Nanobody recognition of the thioester hydrolase YbgC

The target was the acyl-CoA thioester hydrolase YbgC from Bacteroidota.

Target sequence: MKELYFDYKLRTRYAETDQMGVVYYGNYPQYLELGRVEWLRDIGFTYKEMEAEGVMMPVVSLQIHYKKPALYDEVITIRTKLKSLPTTKIEFDYEILNAQGELISTANTVLVFVDAKTFRPIRCPEKVLKMIQARIEEN

Starting nanobody, numbered sequentially along the chain: QVQLQESGGGLVQAGGSLRLSCAVSGINFRWYTMYWYRQAPGKQRELVAIIFLLGLAHYADSAKGRFTISRDNTKNTVYLQMDNLKPEDTAVYYCNANRLGRGYWGQGTQVTVSS

A model of the two together, with the target as the first chain:
């Protein structure tokens, strides 16, 4: 499958760092969340629209591999890549790059589509799947 | 009105156990990732544990094997079971609810571990 990815840039904040200015590892899941929110927006759909249609995407698996520290007031790039076509689950690989373009972390998440009222697993909404397939076919 | 109320802290001897609770109101609890942080005097606040919407847990290295985070969506409550406590665990413990970058904090509960 051709890579379907989106780069999101954010500036780290003092509150996200320790006394030496290094970003706490506990903040990384929030960075990954922002990455996939913006990834979805880039393909033409939003988390807000999905939630309004009664669909949530809870995380069911998380792996993070830290390679280099991220620093205070640094612009980092969250590269979010779709790993495969969604089913009831959607899987992303992530690369986090520092301002110099160096790889500072890698990660993987698996999320499940659920009905917001029952929290029962459901398939990826057909509209979203069609948007993803269209982007893959364009390349 | 969003409220996060921690309880269950106190004084305990090294090797002992405590169970912290954080009761949440004013938000749709099921939609929030829940966090426990702690802050010792003169130190920055540090992550202890995370629990995601469907119960996946993630722990800081200092907590692995000793602490267990859990959530009860019917009671809108997140828990932190702390076993084999050490003096280094002495801190104010805070719960935090976060979704899409918006977060809410409790006022904290003191845990003191004597040697």
């Amino acid at each position: 499958m051709k890579e379907l990815y989106f780069d999101y840039k954010l500036r780290t904040r003092y509150a996200e760092t320790d006394q030496m200015g290094v970003v706490y590892y506990g903040n990384y899941p929030q960075y990954l969340e922002l990455g996939r929110v913006e990834w979805l927006r880039d393909i033409g759909f939003t988390y807000k629209e999905m939630e309004a249609e009664g669909v949530m995407m809870p995380v069911v698996s998380l792996q993070i591999h830290y390679k280099k520290p991220a620093l205070y007031d640094e612009v980092i790039t969250i590269r979010t890549k779709l790993k495969s076509l969604p089913t009831t689950k959607i899987e992303f690989d992530y690369e986090i790059l520092n301002a110099q373009g160096e790889l500072i972390s890698t990660a993987n998440t698996v999320l499940v589509f659920v009905d917001a009222k029952t929290f029962r697993p459901i398939r990826c909404p057909e509209k979203v799947l069609k948007m993803i397939q269209a982007r893959i076919e364009e390349n | 009105q969003v409220q996060l109320q921690e309880s269950g802290g106190g004084l305990v001897q090294a090797g002992g156990s405590l169970r912290l609770s954080c009761a949440v109101s004013g938000i749709n609890f099921r939609w929030y990732t829940m966090y426990w942080y702690r802050q010792a005097p003169g130190k920055q606040r540090e992550l202890v544990a995370i629990i995601f919407l469907l119960g996946l847990a993630h722990y800081a290295d200092s907590a692995k094997g000793r602490f267990t985070i859990s959530r009860d969506n019917t009671k809108n409550t997140v828990y932190l079971q702390m076993d084999n406590l050490k003096p280094e665990d002495t801190a104010v413990y805070y719960c935090n609810a976060n979704r899409l970058g918006r977060g809410y904090w409790g006022q904290g509960t003191q845990v003191t571990v004597s040697s």

All structures and binding effects described here were predicted by computation, and none was measured.

The first round made L54P and N98E in the starting nanobody, the initial template. Leu54 in CDR2 had rested against the target's Pro58 and Phe119, and Asn98 in CDR3 against its Gln30. Predicted affinity fell sharply, and the variant could not be placed reliably. Proline may have distorted CDR2, or the added negative charge may have been unwelcome.

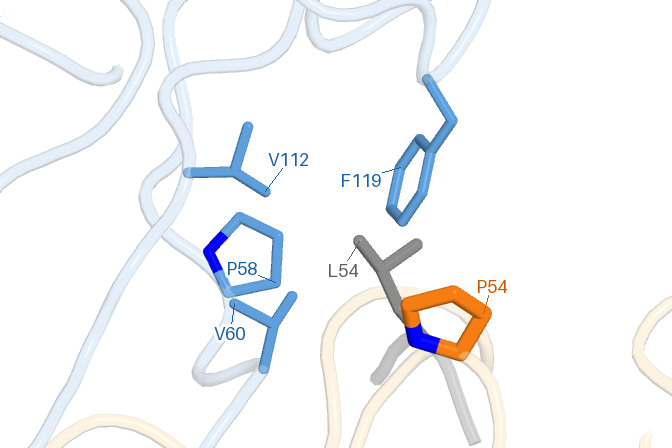
L54P overlaid on the template's pose near target Pro58 and Phe119, with the old side chain gray, the new one orange and target residues blue. Throughout, dashed lines are the polar contacts of just the one model drawn; the description keeps to bonds found in a majority of the models.

Round two combined H58F and R99H. His58 in CDR2 had touched Leu62 on a target strand, while Arg99 in CDR3 had formed a salt bridge with the target's helical Glu51. The variant ranked higher and became the template. Phe58 reached the target's Pro29 and Ile64 as well as Leu62, and His99 hydrogen-bonded to Glu51. Broader nonpolar contact may have helped, and the salt bridge appeared dispensable.

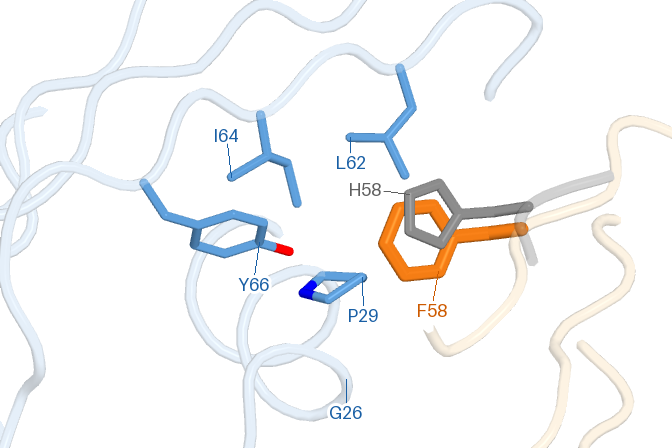
H58F beside target Pro29, Leu62 and Ile64.

Next came R30S and F58L. Arg30 in CDR1 had lain against the target's loop residue Phe119, and Phe58 against its Pro29, Leu62 and Ile64. The pair was predicted to weaken binding and was dropped. Ser30 still met Phe119, but Leu58 kept only Leu62, so the shorter side chains probably covered less surface.

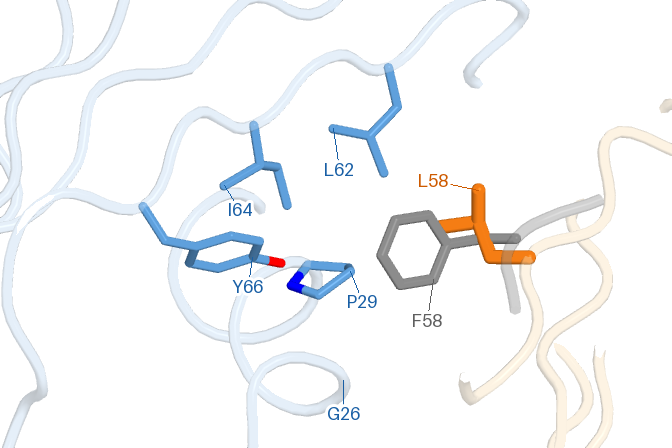
F58L with target Pro29, Leu62 and Ile64.

In round four, F52Y and L100K changed CDR2's Phe52, which had sat against target Val59 and Leu62, and CDR3's Leu100, which had touched target Tyr47. This variant ranked far lower, with no dependable binding mode. Both edits put polar groups into hydrophobic contacts, where shedding water may have been costly.

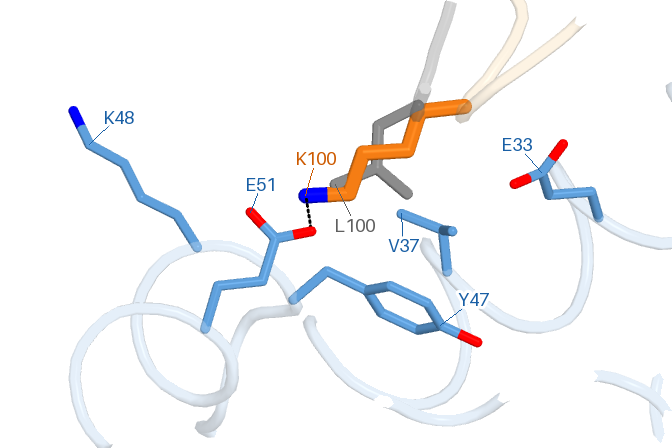
L100K near target Glu33, Tyr47 and Glu51.

Round five paired L56F with F58I. Leu56 in CDR2 had run along the target's Val59, Val60 and Ser61, close to where Phe58 covered its Leu62. The variant was predicted to bind much worse. Phe56 missed Val59, Ile58 retained only Leu62, and the nanobody's Ile50 and Phe52 lost their contacts with target Pro29 and Leu62, respectively. The altered shapes seemed to unseat CDR2 despite remaining hydrophobic.

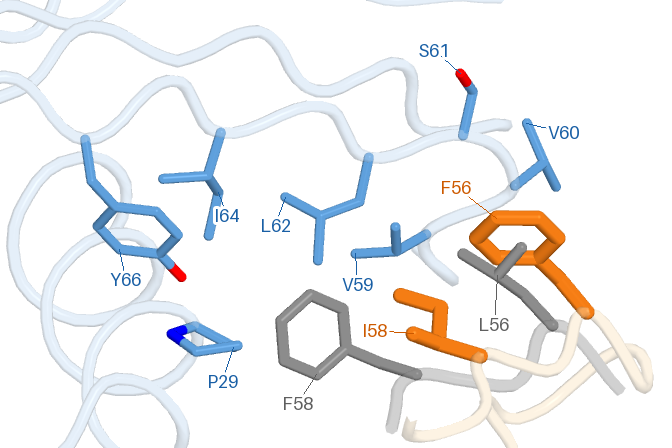
L56F and F58I alongside target Val59, Val60, Ser61 and Leu62.

R30S returned in round six, together with W31N. Beside the contact between Arg30 and target Phe119, Trp31 had spanned the target's Glu51, Met56 and Ala116. The edits were predicted to weaken binding greatly, and the complex became uncertain. Since a variant with Ser30 had docked before, suspicion fell on the loss of the broad indole ring.

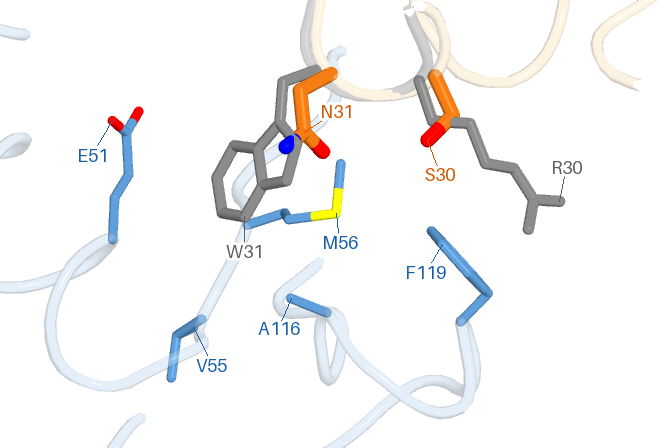
W31N and R30S superimposed on the template's pose, with target Glu51, Met56, Ala116 and Phe119.

Round seven introduced F52M and H99Y, where Phe52 had contacted target Val59 and Leu62 and His99 had hydrogen-bonded to target Glu51. Predicted affinity fell steeply, and no clear pose emerged. Flexible methionine may have been a poor substitute for a flat ring, although tyrosine could also have fitted badly beside the glutamate.

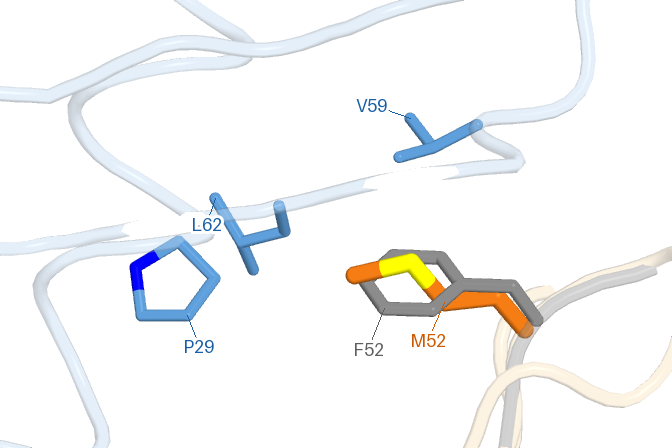
F52M near target Pro29, Val59 and Leu62.

The eighth round, F52L with L56P, altered two nanobody residues that together had covered the target from Val59 to Leu62. It ranked far below the template, and its placement was unresolved. Leucine offered less surface than phenylalanine, and proline may have strained the CDR2 backbone.

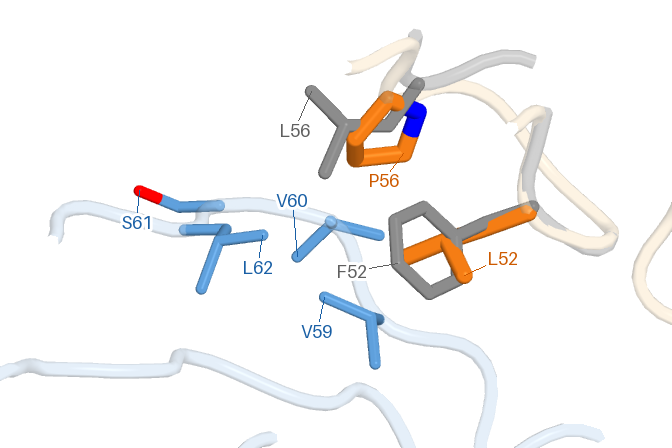
L56P and F52L laid over the template's pose beside target Val59 to Leu62.

Y35F and F52A followed. Tyr35 in CDR1 had leaned on the target's helical Gln30, and Phe52 on its Val59 and Leu62. Binding was predicted to be much worse, with no trustworthy arrangement of the partners. Alanine probably left a hydrophobic gap, though the missing tyrosine hydroxyl may also have mattered.

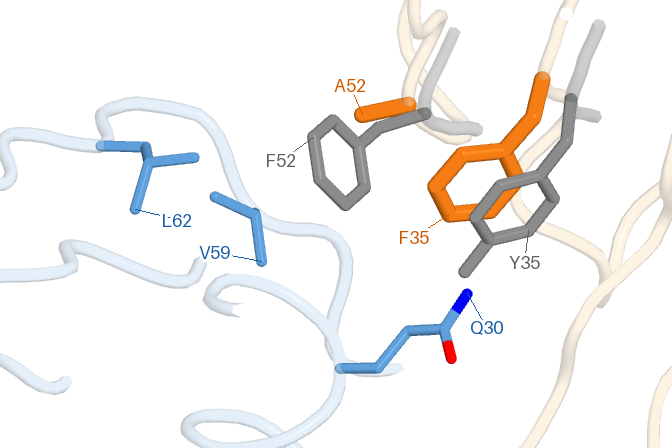
F52A and Y35F with target Gln30, Val59 and Leu62.

Round ten made L56T and L100A. Leu56 had touched the target's Val59, Val60 and Ser61, and Leu100 its Tyr47. Predicted affinity rose, and both edits entered the template. Thr56 touched only Val60, while Ala100 kept Tyr47 and made a backbone hydrogen bond to target Glu33. Elsewhere the nanobody's Trp31 reached target Val55, its Tyr37 hydrogen-bonded to the backbone of target Gly26, and its Asn96 to target Gln30, although Phe58 lost target Pro29 and Ile64. Smaller side chains may have let the nanobody settle closer to the helical surface.

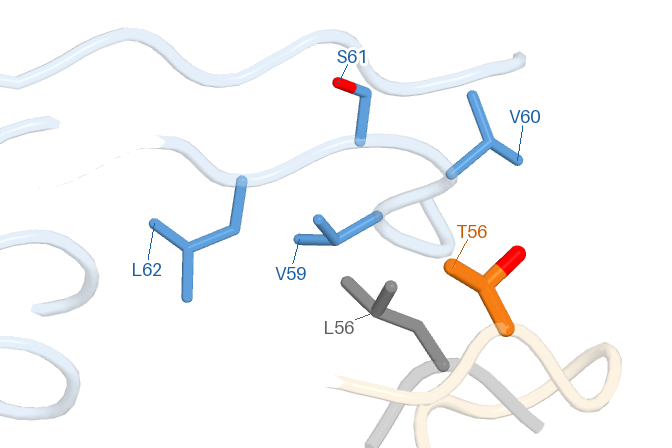
L56T beside target Val59, Val60, Ser61 and Leu62.

In round eleven, R30V and L54G replaced Arg30, the partner of target Phe119, and Leu54, the partner of target Pro58. The result ranked much lower. Val30 touched the target's Met56 instead, Gly54 only grazed Pro58, and the nanobody's Tyr35 lost target Gln30. Both substitutes were probably too short to cover this loop surface.

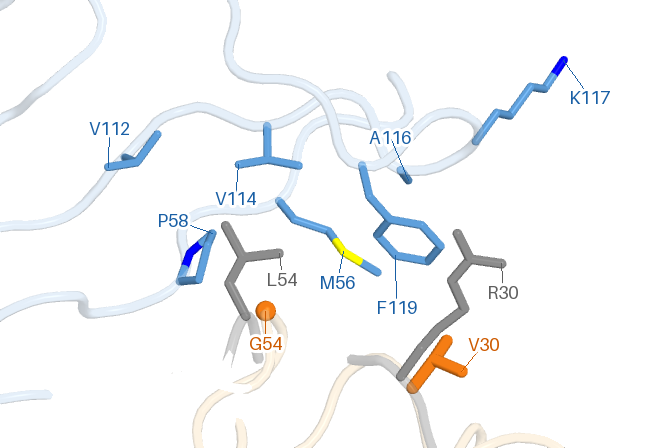
R30V and L54G near target Met56, Pro58 and Phe119.

Round twelve tried F52M with L53F. Phe52 had met target Val59 and Leu62, and Leu53 had nestled against target Met56 and Pro58. The pair was predicted to weaken binding severely and yielded no convincing complex. Moving the ring one position along evidently did not compensate, and it may have crowded the target loop.

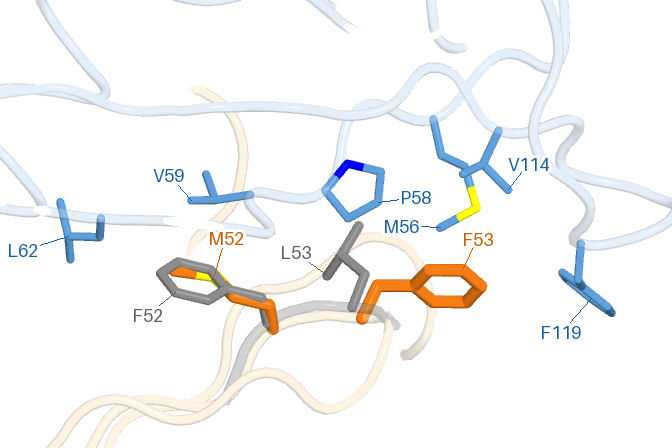
L53F and F52M with target Met56, Pro58, Val59 and Leu62.

Then came R30K and F58H. Arg30 had touched target Phe119, and Phe58 by this stage only target Leu62. The variant was predicted to bind better and became the template. Lys30 kept Phe119 and added a hydrogen bond to the backbone of target Ala116, while the restored His58 kept Leu62. The new bond was a plausible source of the gain, but the two edits were not tested apart.

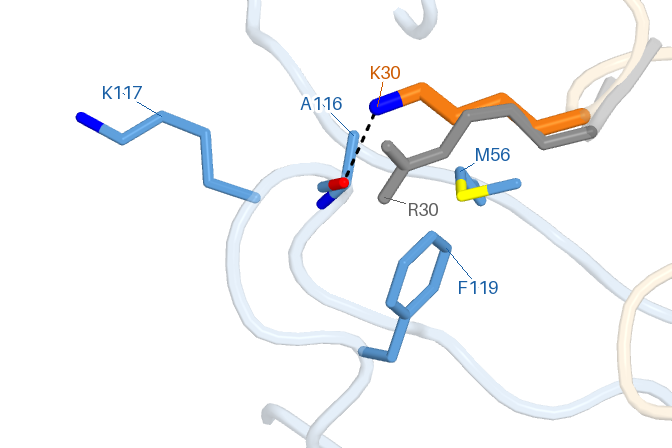
R30K beside target Ala116 and Phe119.

Round fourteen combined Y35G and T56Y, at residues that had contacted target Gln30 and Val60, respectively. Predicted affinity fell markedly. Tyr56 touched the target's Val60, Ser61 and Leu62 and hydrogen-bonded to the Leu62 backbone. However, Gly35 made no consistent contact, and the nanobody's Tyr37, Asn96 and Asn98 all lost hydrogen bonds to Gln30. Gains along the strand apparently could not offset the collapse of this polar network.

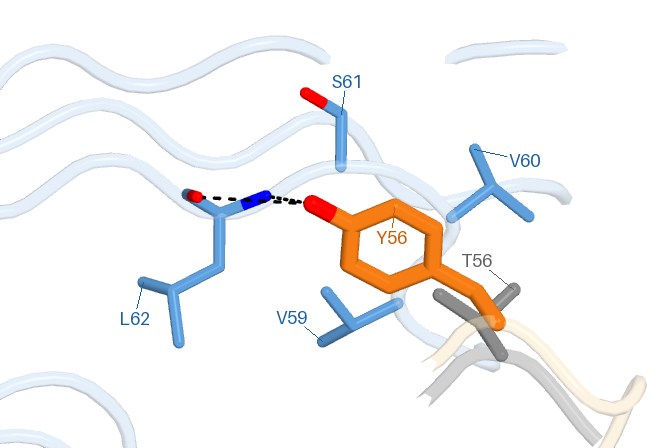
T56Y along target Val60, Ser61 and Leu62.

W31R and Y35R made up round fifteen. Trp31 had covered the target's Glu51, Val55, Met56 and Ala116, and Tyr35 its Gln30. The variant ranked far lower and had no well-defined pose. Flexible, charged arginines probably could not reproduce the fit of the rings, even with Glu51 nearby.

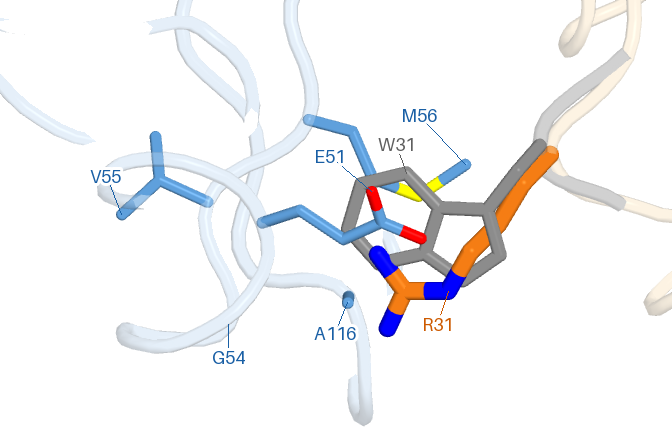
W31R overlaid on the template's pose near target Glu51, Val55, Met56 and Ala116.

Round sixteen brought F52P and N96V. Phe52 had rested on target Val59 and Leu62, and Asn96 in CDR3 had hydrogen-bonded to target Gln30. The variant was predicted to bind far worse, and its orientation was left in doubt. The likely costs were the missing ring, a constrained backbone and a side chain unable to hydrogen-bond.

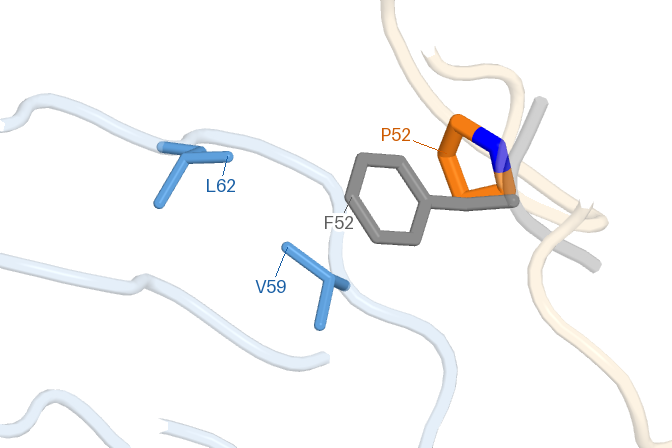
F52P beside target Val59 and Leu62.

In round seventeen, H58Y and N96Q lengthened His58, which had touched target Leu62, and Asn96, which had bonded to target Gln30. The variant ranked lower, so the template stood. Both interactions survived, and the contacts did not explain the decline.

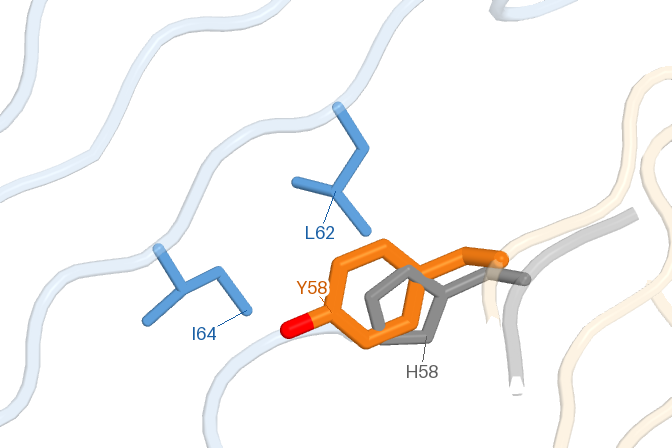
H58Y with target Leu62 and Ile64.

The best design was therefore the template from round thirteen, carrying R30K, L56T, R99H and L100A. It ranked far higher than the starting nanobody, and its interface was predicted with confidence.

Final sequence: QVQLQESGGGLVQAGGSLRLSCAVSGINFKWYTMYWYRQAPGKQRELVAIIFLLGTAHYADSAKGRFTISRDNTKNTVYLQMDNLKPEDTAVYYCNANHAGRGYWGQGTQVTVSS

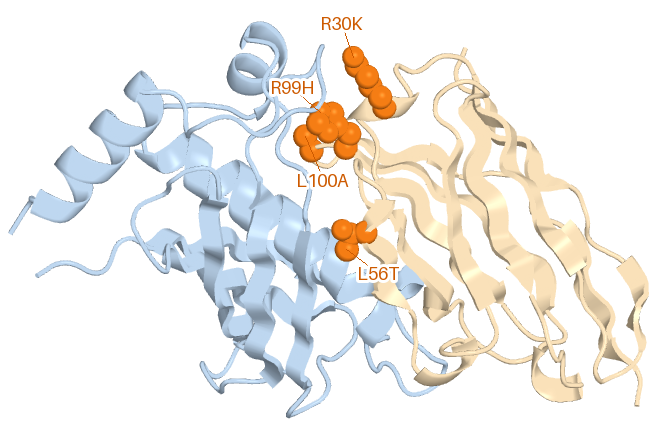
The final complex, with the target pale blue, the nanobody pale orange and side chains that differ from the start shown as orange spheres.

The predictions favored a binder that covered the target's nonpolar stretch from Val55 to Leu62 with closely fitting side chains: tryptophan at nanobody position 31, phenylalanine at 52 and leucines at 53 and 54. Every variant that replaced Phe52 or Trp31 lost a reliable pose. The target's Gln30 was best served by the nanobody's Tyr35 and by hydrogen bonds from its Tyr37, Asn96 and Asn98.

Around these contacts, the favored nanobody residues were a long, basic lysine at 30 for target Phe119 and the Ala116 backbone, histidine or phenylalanine at 58 for target Leu62, and histidine at 99 for target Glu51. Small residues suited 56 and 100, facing target Val60 and Tyr47. The predictions argued against prolines in CDR2, large rings at 56, short side chains at 30 or 54, and charges in place of hydrophobic contacts. Because every edit came in a pair, these preferences remained inferences about the individual positions.